The target is a bacterial NifU family protein of the SUF system, which assembles iron-sulfur clusters. The binder is a 125-residue nanobody, numbered sequentially along its chain rather than by an antibody scheme.

Target sequence: MDKLQGGSFGGVDDLYREVILDHFKSPHNKGKLKNANTHSEGVNPLCGDQISVMLLIENDSIKEVKFEGHGCAISQSAASMMTDVIKGRLIKDVKELSATFKKIFGIEDPEYTTTAPLDEIGDAVALEGVRKYPVRIKCALLSWNTLLESIKNHEKKEGSL

Starting nanobody: QVQLVESGGGSVQAGGSLRLSCAASGSTSSIFLYGWFRQAPGKEREGVAALYRDNGGTYYANSVKGRFTVSLDNAKNTVYLQMNSLKPEDTALYYCAATDDIYALPFSPDDYDYWGQGTQVTVSA

This is the structural model for those sequences.
Amino acid sequence: MDKLQGGSFGGVDDLYREVILDHFKSPHNKGKLKNANTHSEGVNPLCGDQISVMLLIENDSIKEVKFEGHGCAISQSAASMMTDVIKGRLIKDVKELSATFKKIFGIEDPEYTTTAPLDEIGDAVALEGVRKYPVRIKCALLSWNTLLESIKNHEKKEGSL
Amino acid sequence: QVQLVESGGGSVQAGGSLRLSCAASGSTSSIFLYGWFRQAPGKEREGVAALYRDNGGTYYANSVKGRFTVSLDNAKNTVYLQMNSLKPEDTALYYCAATDDIYALPFSPDDYDYWGQGTQVTVSA
């Protein structure tokens, strides 16, 4: 955090701006995942953003993740940041991380606990400024909600076996 | 500290084409997002097309997809809107807008800081 209290978030806002721009211009893990065993597609109908999340889940861990889509800078950078956060993690930890991410916007997840510390969501913390704009929060959440749906699709398959 | 000047409007028959230009001056290196908006008499201003300066990504309203193309000449700091297959319902005052706000939604007029004066496009049946 900035050493100076009060006023604008000049230094922190500039740093967060650069993080968001880097993910938007050069997204991480964007592309197709040929060996995915679960996927989902999310759409934000208010602005037309679209994101597909493709996962390879093995032993309750996310081994590989890719995303595709198009949309505003918030939705695309959030997807890129999310893939960095979740790769290699256990599904239960990813669910907790999603709840921690939602909490930066003042949203309590009704299903998952918020025990994961804030510093474990990585670059995604740069999106905290979106909290001022409720409509734009949907853009930030699109990738995470699509991720959770992809996980639920996987769990349905596991439960039917 | 950014000024936007539109040009290229005019009258055309349905099916015709027009190309709008928006010359940007001032602190243009800070611009993140350019937008084209339009407003018909008695209607609210609506988004038409938008372009992200950093990666060239574009956004189009459904009513213009496949007919309109937004582009940017960074060397000239000029944004273009190529409008093909024009329809009478495209008749409106067209505005160029810009913002440095990375949280801006492409088609939310309140999210844009800088506006041109507008250029009239009239499409006759």

The site includes helical target residues R17, I20, L21, F24, K25, A73, I74, V130, V135, R136 and C139, strand residues D49 and H70, and loop residues C47, G71 and C72. It combines nonpolar surface with several charged side chains. All structures and binding outcomes here are computed predictions, with no measurements behind them. Each mutant is made from the current lead, initially the starting nanobody, and compared with it.

## N55I

Binder N55, in CDR2, lies against target F24. With N55I in place, predicted binding is weaker than for the current lead. The mutant has no reliable pose, so the cause is uncertain, although a branched, nonpolar side chain may suit this loop less well than an amide.

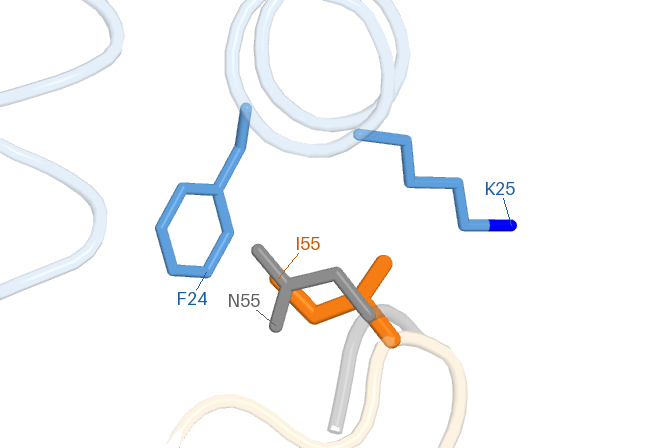
N55I beside target F24 and K25, with the old side chain gray, the new one orange and target residues blue. Each close-up shows one of several predicted models, with close polar atoms joined by dashes; the discussion ignores those that don't recur across predictions.

## D101N

Binder D101, in CDR3, forms a salt bridge with target R136. Checked computationally, D101N looks like a wash. The neutral amide only grazes target Y133, and binder Y103 stops packing on R136. The salt bridge appears dispensable, perhaps because binder D111 also pairs with that arginine. The lead keeps D101.

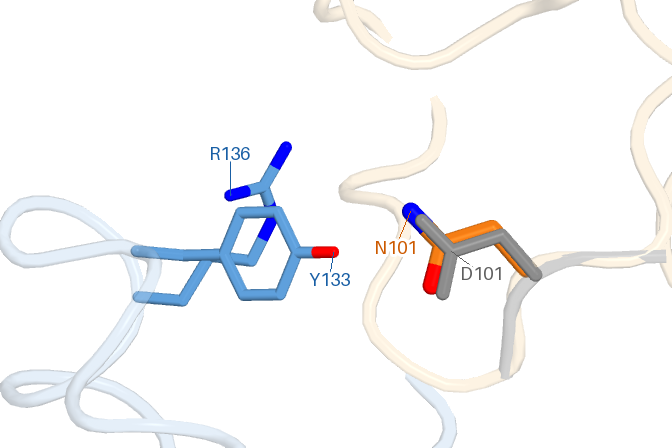
D101N with target Y133 and R136.

## Y103I

Binder Y103, in CDR3, packs against target I20, I74, G129, V130 and R136, and its backbone hydrogen-bonds to R136. Following Y103I, the nanobody is predicted to bind less tightly.

Isoleucine keeps the I74 and R136 interactions but trades the rest for target G10 and Y133. Binder Y59 gains a hydrogen bond to the target G71 backbone, while D101 loses its salt bridge. Leaving V130 with no new polar bond at this position may explain the decline.

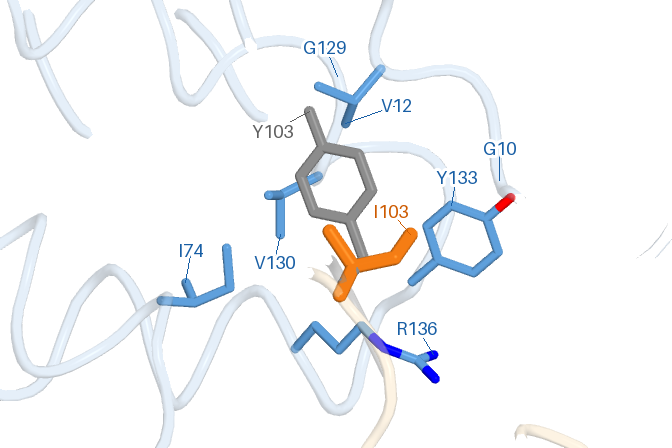
Y103I among target G10, I74, G129, V130, Y133 and R136.

## Y103R

Y103R replaces the same tyrosine, which spans target I20, I74, V130 and R136, with a long, charged side chain. The change is predicted to loosen binding. No dependable pose emerges, but a positive charge is plausibly unwelcome among nonpolar residues and next to R136.

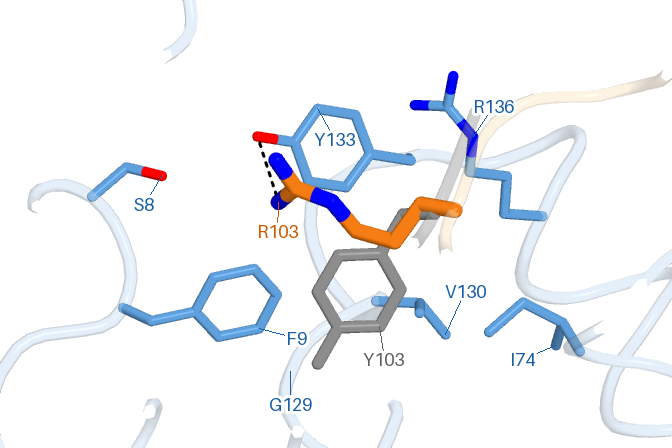
Y103R near target I74, V130, Y133 and R136.

## Y103T

Y103T puts a small, hydroxyl-bearing residue where the ring meets target I20, I74, G129, V130 and R136. Binding is expected to increase, and this mutant becomes the current lead.

Threonine gives up I20 and G129 but retains I74, V130 and the backbone bond to R136, and adds a further hydrogen bond to that arginine. Binder L105 also gains packing on target V135. Threonine probably fits because its methyl group serves the nonpolar surface while its hydroxyl serves R136.

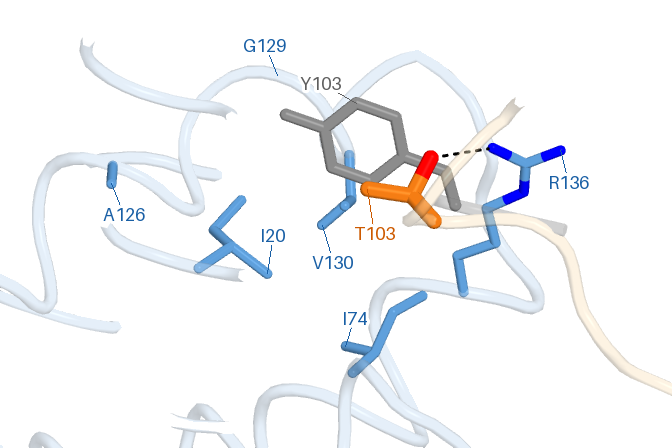
Y103T with target I20, I74, V130 and R136.

## F107Y

Binder F107, in CDR3, makes no consistent contact with the target. With F107Y in place, modelled binding is weaker.

The tyrosine reaches target L46, and binder D54 forms a salt bridge with target K25. However, binder Y52 loses its hydrogen bond to the target A73 backbone, and Y59 loses those to D49 and the C47 backbone. The added hydroxyl may shift the binder enough to unseat CDR2.

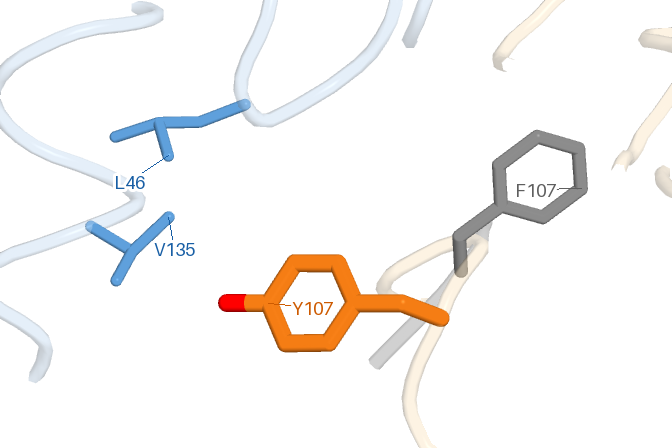
F107Y near target L46 and V135.

## G57N

Binder G57, in CDR2, has no stable target contact. Checked computationally, G57N looks like an upgrade, and it is carried forward. The asparagine only brushes target F24, too little to explain the gain. Replacing a flexible glycine might steady the loop.

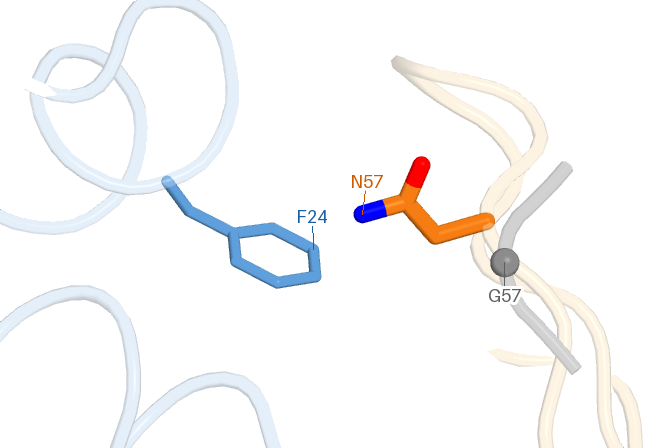
G57N beside target F24.

## Y52W

Binder Y52, in CDR2, packs on target F24, C72 and A73 and hydrogen-bonds to the A73 backbone. Following Y52W, the nanobody is predicted to bind far less tightly.

Tryptophan touches F24, G71 and C72 but loses both interactions with A73. Binder Y59 moves from target D49 and G71 to G48. The larger ring, lacking a hydroxyl, probably cannot reproduce the tyrosine's fit and displaces its neighbor.

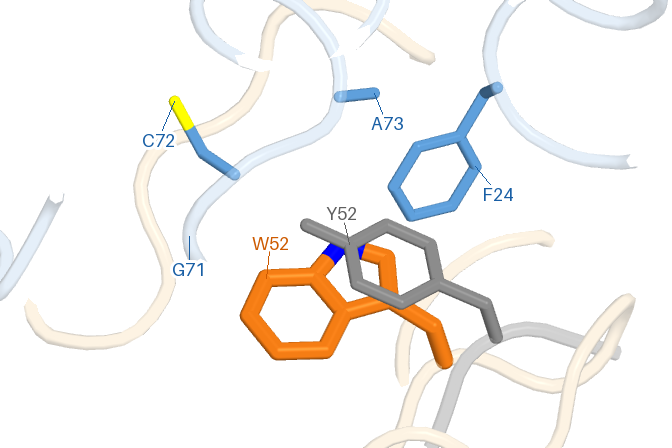
Y52W against target F24, G71, C72 and A73.

## Y52D

Y52D swaps the ring that contacts target F24, C72 and A73 for a short carboxylate. The change is predicted to loosen binding greatly, and the mutant cannot be placed with confidence. Aspartate would cover little of this surface and bring charge to a nonpolar patch. Both replacements suggest a need for tyrosine's shape and hydroxyl together.

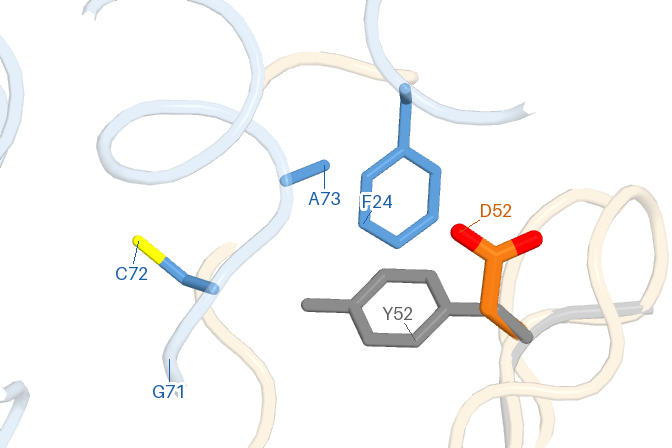
Y52D laid onto the earlier design's pose, with target F24, G71, C72 and A73.

## T103N

Binder T103 packs on target I74 and V130 and hydrogen-bonds to R136 through both backbone and side chain. With T103N, binding is expected to decrease sharply. No reliable pose is found. Asparagine can form hydrogen bonds but has no methyl group, so polarity alone seems insufficient here.

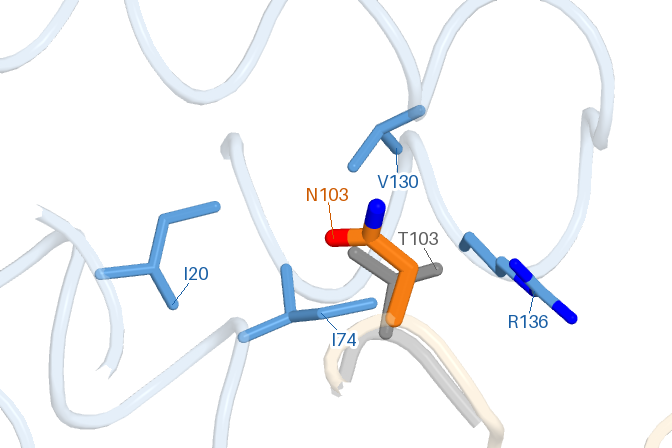
T103N among target I20, I74, V130 and R136.

## A104E

Binder A104, in CDR3, makes only marginal contact with target R136. With A104E in place, predicted binding is much weaker. Glutamate might seem a natural partner for arginine, yet the mutant has no credible pose. There may be too little room, or too much negative charge with binder D101 and D111 already at R136.

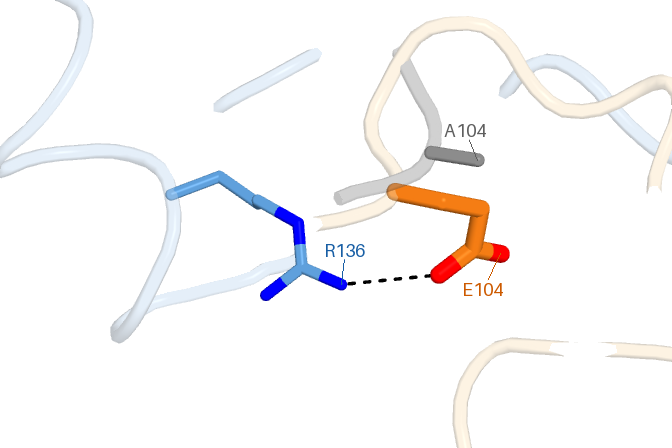
A104E beside target R136.

## D54V

Binder D54, in CDR2, rests against target K25 without forming a salt bridge. Checked computationally, D54V looks like an improvement, and it joins the current lead. Valine keeps the K25 contact and adds target F24. A nonpolar side chain likely suits the aromatic ring and the lysine's hydrocarbon stem better than an unpaired carboxylate does.

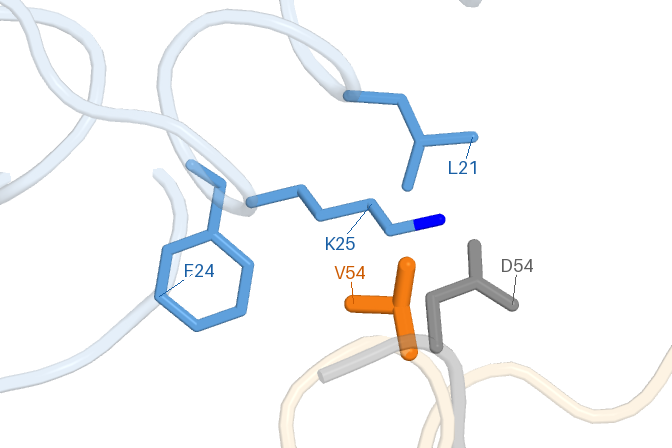
D54V with target L21, F24 and K25.

## F32V

Binder F32, in CDR1, packs on target L21, F24 and A73. Following F32V, the nanobody is predicted to bind more tightly, and the change is kept.

Valine itself only skims target R17 and L21. The binder S30 backbone now hydrogen-bonds to R17, and binder I102 shifts its packing from R17 to A73. Removing the ring may let neighboring residues settle more favorably.

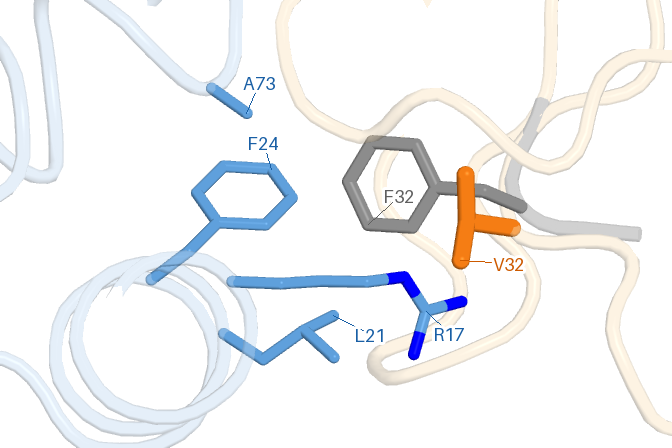
F32V near target R17, L21, F24 and A73.

## T103A

T103A removes the hydroxyl and methyl branches of the threonine that engages target I74, V130 and R136. The change is predicted to loosen binding substantially. Alanine still touches I74 and R136 and keeps the backbone bond, but loses V130 and the side-chain hydrogen bond. This supports the inference that threonine contributes through both packing and polarity.

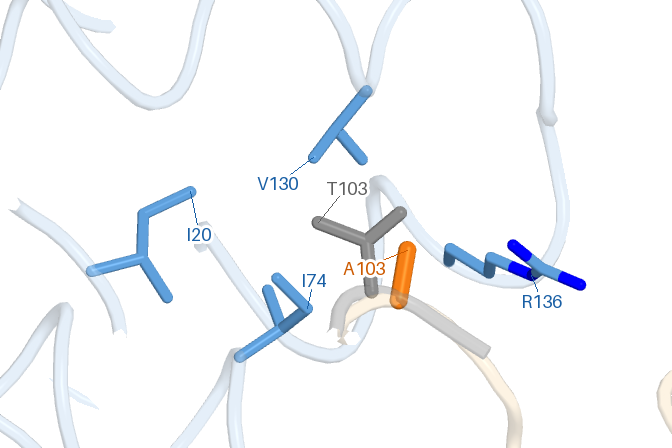
T103A with target I20, I74, V130 and R136.

## V32D

Binder V32 lies in light contact with target R17 and L21. With V32D, binding is expected to stay level with the current lead. Aspartate forms a salt bridge with R17, but the binder S30 backbone loses its bond to the same arginine. The two effects may cancel, and V32 stays.

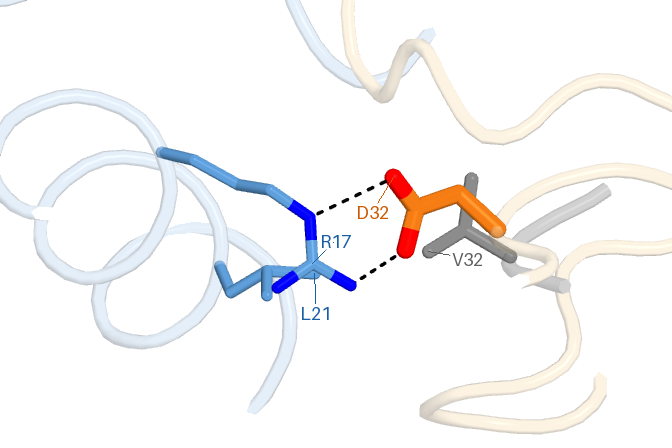
V32D beside target R17 and L21.

## Y59W

Binder Y59, in CDR2, hydrogen-bonds to target D49 and packs on G71 and C72. With Y59W in place, predicted binding is about the same. Tryptophan spreads over target C47, G48, D49, G71 and C72 without the hydrogen bond, and binder I102 regains R17. Broader packing probably offsets the lost bond, and the lead keeps Y59.

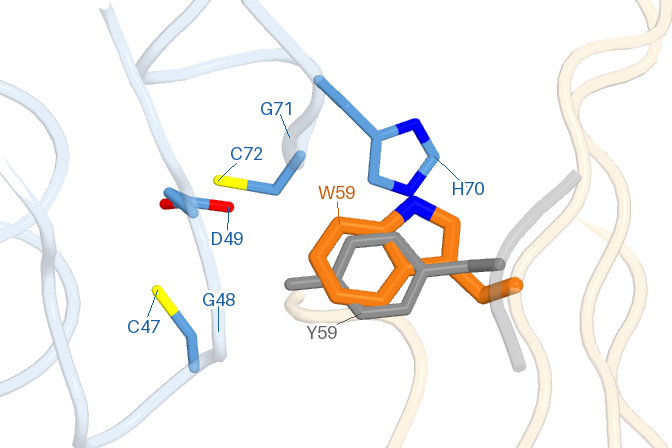
Y59W against target C47, G48, D49, H70, G71 and C72.

## The resulting design

The best design carries F32V, D54V, G57N and Y103T. It is predicted to bind far better than the starting nanobody, and its interface is modelled with confidence.

Final sequence: QVQLVESGGGSVQAGGSLRLSCAASGSTSSIVLYGWFRQAPGKEREGVAALYRVNGNTYYANSVKGRFTVSLDNAKNTVYLQMNSLKPEDTALYYCAATDDITALPFSPDDYDYWGQGTQVTVSA

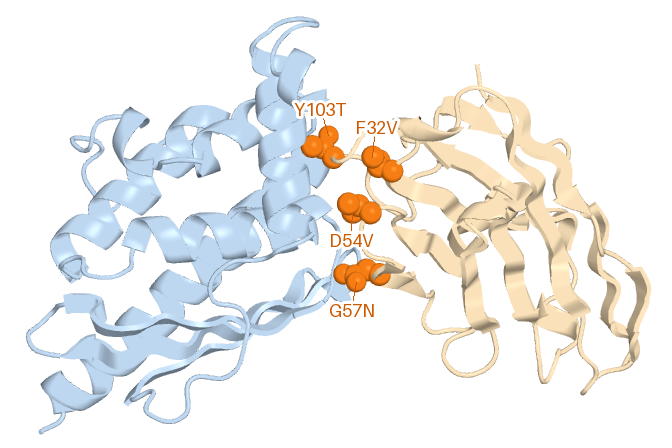
The final complex, with the target pale blue, the binder pale orange and side chains that differ from the start as orange spheres.

## What the predictions favor

In CDR3, the predictions favor threonine at binder position 103, where it packs on target I74 and V130 and hydrogen-bonds to R136. Tyrosine does less well, as does every other replacement tried. Around it, binder I102 covers target I20, L21 and A73, L105 covers V135 and R136, and P106 meets C72, although these three are not varied. Binder D101 and D111 pair with R136, but the charge at 101 appears optional.

In CDR2, the predictions favor tyrosine at 52, for its packing and its bond to the target A73 backbone. Target F24 is further surrounded by binder V54, N55 and N57, with valine preferred to aspartate at 54 and asparagine to glycine at 57. The binder T58 backbone bonds to target H70, and position 59 accepts either tyrosine or tryptophan.

In CDR1, a smaller residue than phenylalanine is favored at 32, with valine and aspartate comparable. Nearby, target R17 bonds to the backbones of binder S30 and D100.

The changes to avoid are tryptophan or aspartate at 52, isoleucine at 55, isoleucine, arginine, asparagine or alanine at 103, glutamate at 104 and tyrosine at 107. More generally, extra bulk or a new salt bridge brings no predicted gain here when it costs existing hydrogen bonds.